Q: How can a small helical binder cover a surface where nonpolar side chains lie among lysines, arginines and aspartates, without burying those charges unpaired? The target is a putative restriction endonuclease domain-containing protein from Bacillaceae.

Target sequence: MVLPQESNSLSYAQYMELEDDIQYEVIDGQIYNMSPSPNVKHQAIAMELATEFNLFFRNQKCMVLGEMDVCLCGKRDVTQENEWVKPDIMIVCDKTKIQENYISGAPDLIVEILSKSTAKIDKMIKFNRYQRAGVKEYWIVDPAHEIIDIYKLENNLYKQGGTYANNEVINVGIVDDLSINLKDVFRDNGI

Starting minibinder: SVEPQVHFIRQLLAYEMSDGMSKEELEEYRQEMIDTVRNDPDNTEEMAEEIVKAIREMVEEEKNQ

Predicted starting complex, target first:
Amino acid sequence: MVLPQESNSLSYAQYMELEDDIQYEVIDGQIYNMSPSPNVKHQAIAMELATEFNLFFRNQKCMVLGEMDVCLCGKRDVTQENEWVKPDIMIVCDKTKIQENYISGAPDLIVEILSKSTAKIDKMIKFNRYQRAGVKEYWIVDPAHEIIDIYKLENNLYKQGGTYANNEVINVGIVDDLSINLKDVFRDNGI
Amino acid sequence: SVEPQVHFIRQLLAYEMSDGMSKEELEEYRQEMIDTVRNDPDNTEEMAEEIVKAIREMVEEEKNQ
């Protein structure tokens, strides 16, 4: 860990100037460990999910992105941004939030894929922070058990949107006509 | 109600415990998790309330440092 457990003093504008091998997230003024080092199964699931999303969204206004910084506060002046995260996958339907090198404001949907390199507390803090930011739909993927947990924002609070096994179908809540067959997401790659 | 956050914590803990399990064990455990969530959403509410309380205290302590 390059910057362990300390208060953040940098704006996002200053963070962007750091060396590429210095990566961390900032939530509520606190620095959180660098992004997880994904294993092959994590990456395979991420790619299959992104494929399913892009098959639907490629000709629509929403954009599917992965591994890009998000300034959750969505401030107009990037020198005033002091909180940022880097979700595994996101869907952004408000194109005014899309900047050249980052997302300014809450995505409509965030997917986080669990890994052993990520502290439990980081995920718990993110749950509450995404709720406060207004992220409409939050997916947690357990690659070991091959389960997806969904939380949907209702009246500014997350409610359970279902827990789905690797043989089930999810209806993506931010749109009307997208279903994802989890057999495709968790397809057996011999891992 | 802390039910959604309780469920979230339960899922994180289950993932932590998956280390070293065979594919067959993971499949069996998956089914148990699904059945538990769908049939008895309140079955560990007391323990989960303690966990949520502990997390809230950690977050509050970090804000005061």

A: It needs nonpolar groups and polar partners in matching places. At the start, the binder's first helix lies along target L114, F127, I140 and Y151, and its second reaches target H145 and I147. All structures and binding effects here are computed rather than measured.

Q: The starting binder is the baseline until a trial improves on it. What does the mutation R38->D do in its second helix?

A: It is predicted to diminish binding greatly. R38 forms a salt bridge with target E168 and hydrogen-bonds to the backbone of target T163. With aspartate, the binder cannot be placed reliably, perhaps because a short acid loses these links and repels E168.

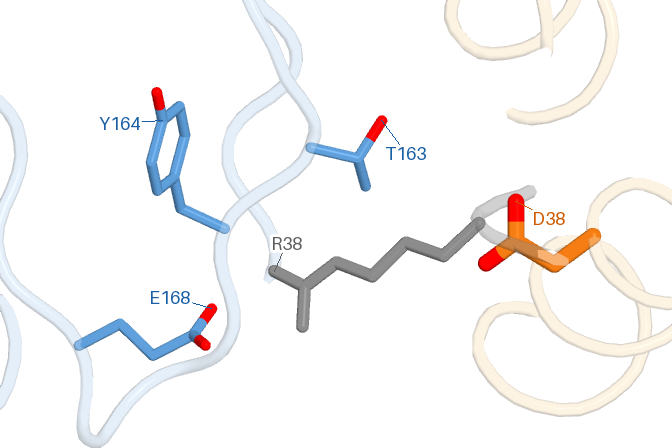
R38->D overlaid on the earlier pose near target T163, Y164 and E168, with the old side chain gray, the new orange and target residues blue. The close-ups each come from a single predicted structure, whose polar contacts are dashed; some don't hold up in repeat predictions, and the text doesn't count them.

Q: And P4->W, early in the first helix?

A: A large predicted loss. Proline rests against target Y151, Y158 and K159, while the variant has no dependable bound arrangement. Tryptophan may not fit, or proline's rigidity may matter.

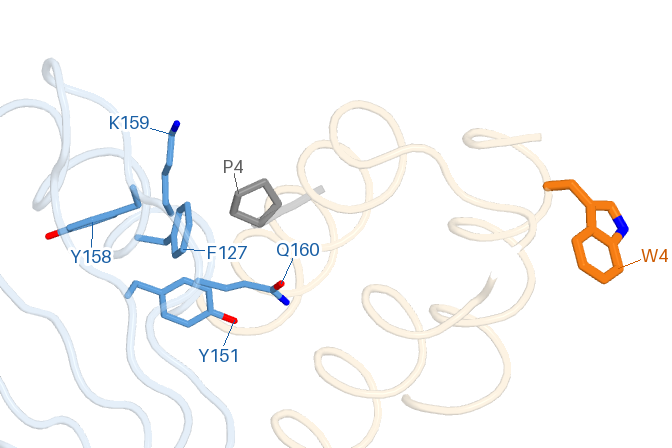
P4->W overlaid on the earlier pose, with target F127, Y151, Y158 and K159.

Q: What about Y15->V, farther along that helix?

A: It is predicted to boost binding greatly and becomes the baseline. Tyrosine hydrogen-bonds to the target backbone at L114 and K116 and touches the D142 to A144 loop. Valine sits against target L114, K120 and D142, and the binder shifts. Its second helix gives up contacts at target A144 and H145, while binder E32 and T36 meet target I121 and binder M33 meets target M124. Removing the large ring plausibly permits this new seating.

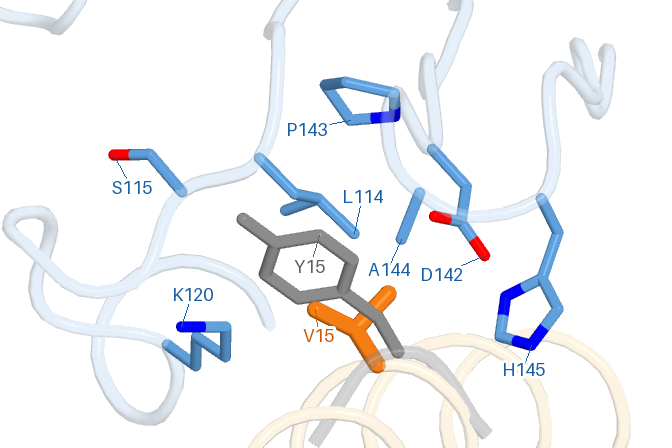
Y15->V with target L114, K120, D142 and A144.

Q: How does P41->Y fare, in the loop after the second helix?

A: It is expected to hurt badly. Proline only grazes target D28, yet with tyrosine no clear binding position emerges. That faint contact does not explain the loss.

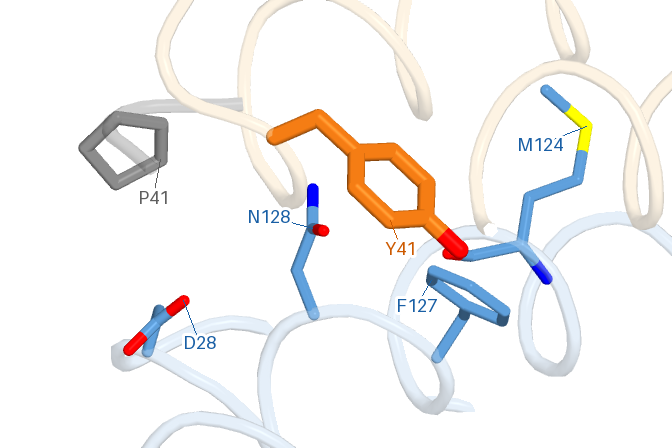
P41->Y overlaid on the earlier pose, with target D28, M124, F127 and N128.

Q: And its neighbor, D40->I?

A: This is computed to be strongly unfavorable. Aspartate hydrogen-bonds to target N128, though it lies near the like charge of target D28. Isoleucine leaves the placement uncertain, suggesting that the polar link outweighs any repulsion.

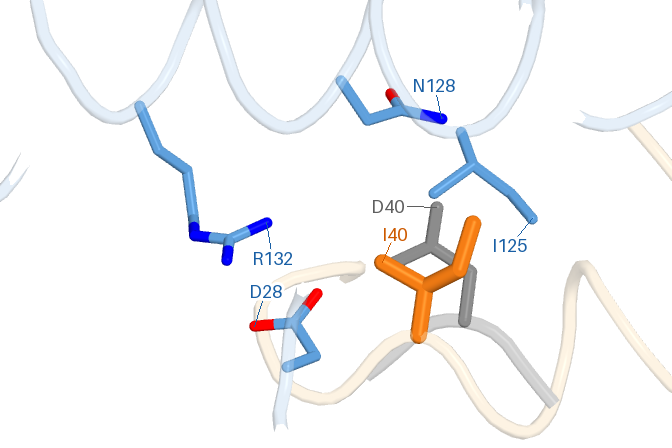
D40->I with target D28, I125, N128 and R132.

Q: What happens with F8->L in the first helix?

A: It is a predicted gain and joins the baseline. Phenylalanine touches target K123, M124, F127, Y138, I140 and Y151. Leucine keeps F127, I140 and Y151, including the backbone hydrogen bond to Y151. Binder P4 gains target F127 and binder L12 gains target K120, while binder D19 leaves target K116. The smaller side chain may let the helix settle better.

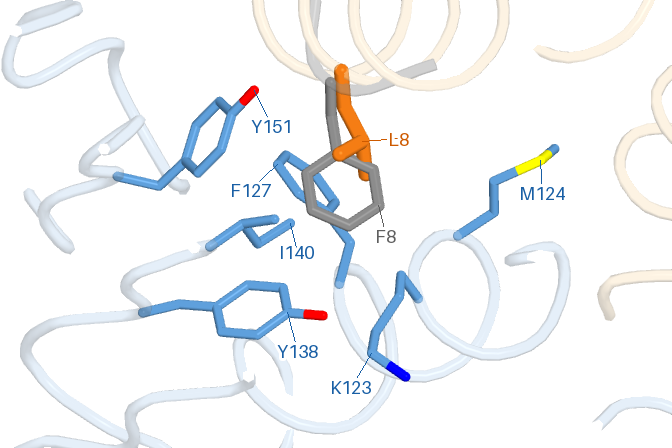
F8->L with target K123, F127, Y138, I140 and Y151.

Q: What of K23->N and R30->E in the second helix, together with M58->L in the third?

A: That design is more likely to bind, by the model, and all three carry forward. None of these positions holds a lasting target contact before or after. Elsewhere, binder D40 and D42 gain salt bridges to target R129, and binder P41 meets target D28. Binder P4 and T36 lose target K159 and M124, respectively. A more negative binder may suit this basic patch, but no single mutation can be credited.

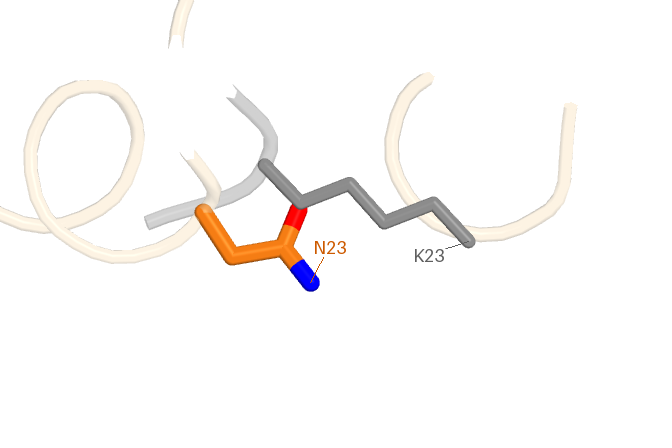
K23->N, with no target residue close enough to draw.

Q: How about H7->T, I9->P and V15->Y, all in the first helix?

A: Together they are expected to hurt severely. In the baseline, H7 hydrogen-bonds to target D149, Q160 and T163, I9 touches target M124, and V15 meets target L114, K120 and D142. The variant finds no convincing placement. Lost hydrogen bonds, a proline within the helix and the returning tyrosine could each contribute.

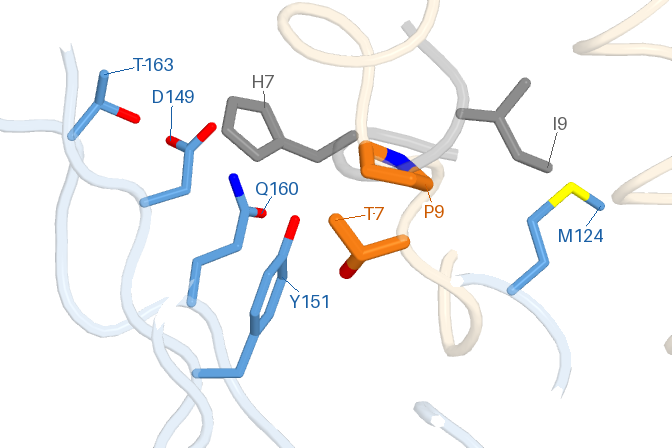
H7->T and I9->P overlaid on the earlier pose, with target M124, D149, Q160 and T163.

Q: Does V15->I change anything?

A: Predicted binding is about the same, so valine stays. Isoleucine keeps target K120 and D142 but drops L114, apparently at little cost.

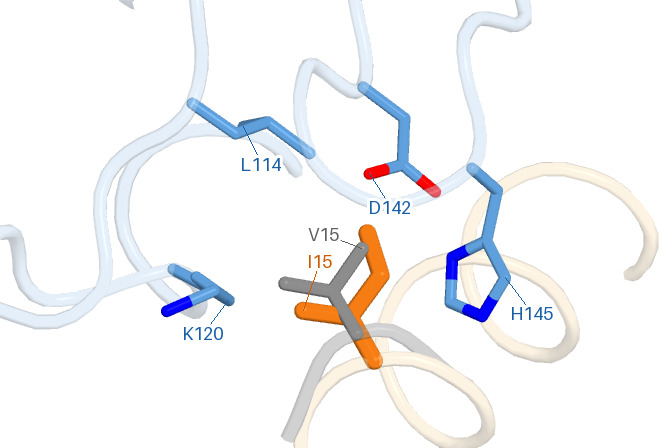
V15->I with target L114, K120, D142 and H145.

Q: And P41->H in the loop?

A: It is computed to be neutral, and proline remains. Histidine loses proline's contact with target D28, so that contact seems dispensable. Tyrosine's loss, on an earlier baseline, probably reflects something beyond removing proline.

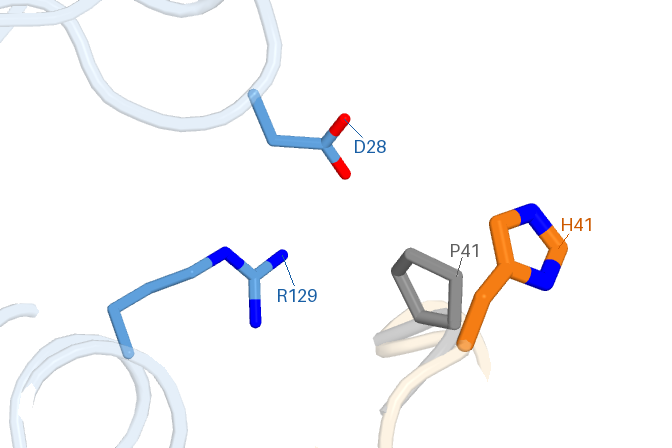
P41->H with target D28 and R129.

Q: What does V37->M do in the second helix?

A: No real change is expected, and the baseline stands. Valine just brushes target M124 and methionine rests against it, but binder P41 loses target D28. The added packing brings no evident benefit.

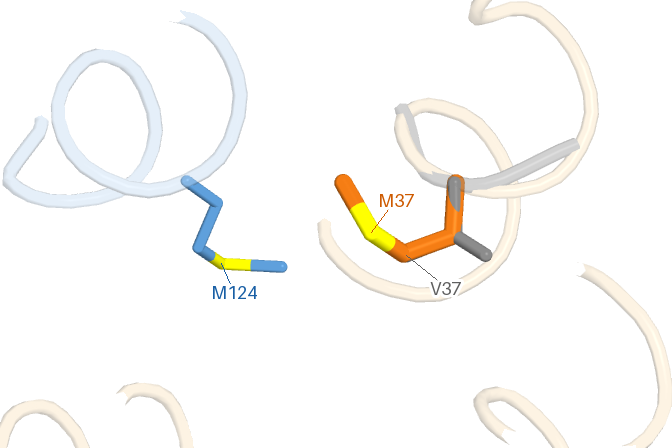
V37->M with target M124.

Q: What about a trial combining E3->M, H7->Y and D19->K in the first helix?

A: It is much less likely to bind, by the model. Position 3 loses a faint contact with target Q160, and tyrosine keeps none of histidine's hydrogen bonds. D19 lies against target K116 in this baseline, whereas lysine puts its positive charge near target K120. Binder V15 also loses target L114, and the loop's salt bridges to target R129 vanish. The mutations' separate shares are unknown.

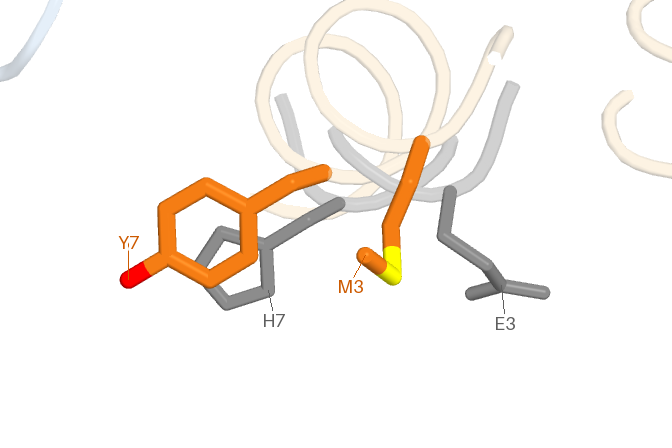
H7->Y and E3->M, with the old binder overlaid on the new pose and no target residue close enough to draw.

Q: And N23->H in the second helix?

A: The prediction hardly moves, so asparagine stays. Neither side chain engages the target consistently, although binder P4 picks up target Y158.

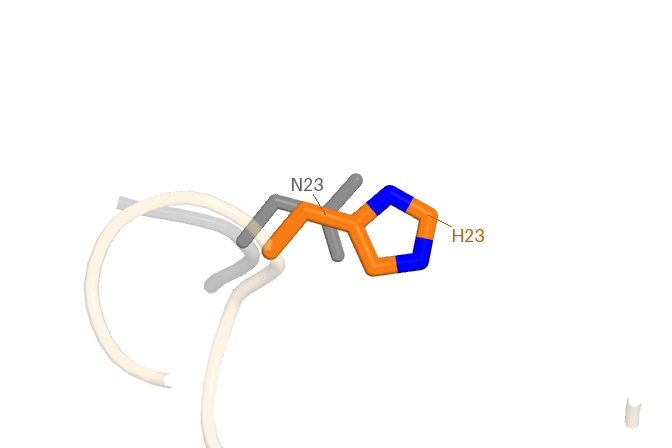
N23->H, with no target residue near enough to show.

Q: How does N43->D fare in the loop?

A: It is a predicted tie and is not kept. Both residues hydrogen-bond to target N128, so either the amide or the acid appears to serve.

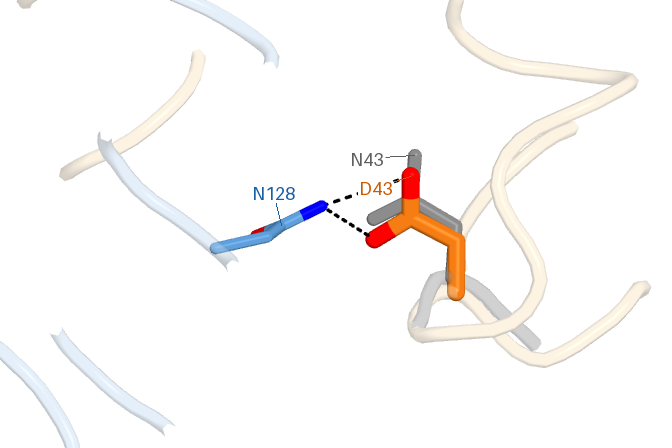
N43->D with target N128.

Q: What about P4->Q in the first helix?

A: It is predicted to diminish binding sharply. Glutamine keeps proline's contacts with target F127 and Y151, adds K159 and Q160, and hydrogen-bonds to the Q160 backbone. However, binder H7 loses its hydrogen bond to target T163, and binder L8 no longer presses against target Y151. Given the tryptophan result, compact, rigid proline may help position its neighbors.

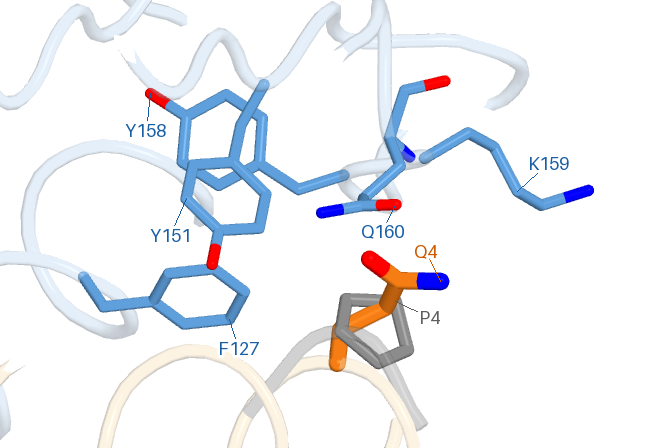
P4->Q with target F127, Y151, K159 and Q160.

Q: And V15->H?

A: Computed binding is essentially unchanged, and valine is retained. Histidine touches the same target residues, L114, K120 and D142. The position thus seems to tolerate some polarity and a ring smaller than tyrosine's.

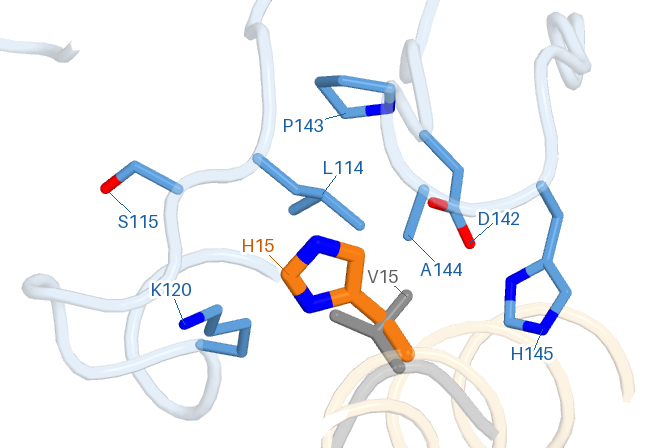
V15->H with target L114, K120, D142 and H145.

Q: Which design comes out best overall?

A: The one carrying F8->L, Y15->V, K23->N, R30->E and M58->L, a large predicted gain over the start.

Final sequence: SVEPQVHLIRQLLAVEMSDGMSNEELEEYEQEMIDTVRNDPDNTEEMAEEIVKAIRELVEEEKNQ

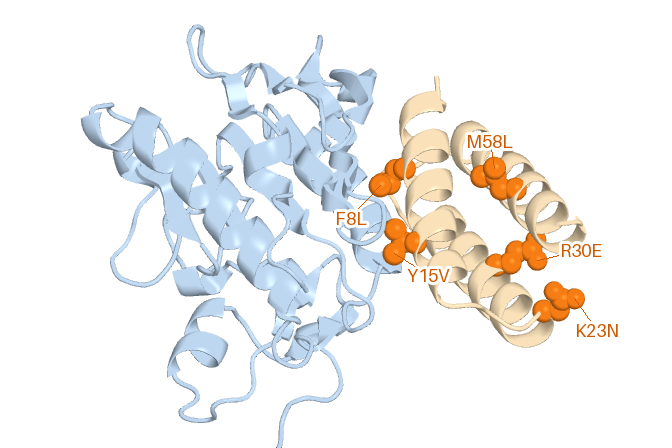
The whole final complex, with the target pale blue, the binder pale orange and side chains that differ from the start as orange spheres.

Q: What does this target want from a binder?

A: The predictions favor a first helix with modestly sized nonpolar side chains. These are proline at 4 against target F127 and Y151, leucine at 8 against target F127, I140 and Y151, and valine at 15, where isoleucine or histidine does about as well. Binder H7 supplies hydrogen bonds to target D149, Q160 and T163, while binder I9, L12 and M33 cover target M124, though no trial isolates their roles.

They also favor a polar, acidic loop, with binder D40 and D42 facing target R129, and binder D40 and N43 hydrogen-bonding to target N128. They disfavor tryptophan or glutamine at 4, tyrosine at 15 or 41, isoleucine at 40 and, in the starting pose, aspartate at 38. Both combinations that replace H7 are also large predicted losses. Across these predictions, how a side chain lets the whole binder sit appears to matter more than how much of the target it touches.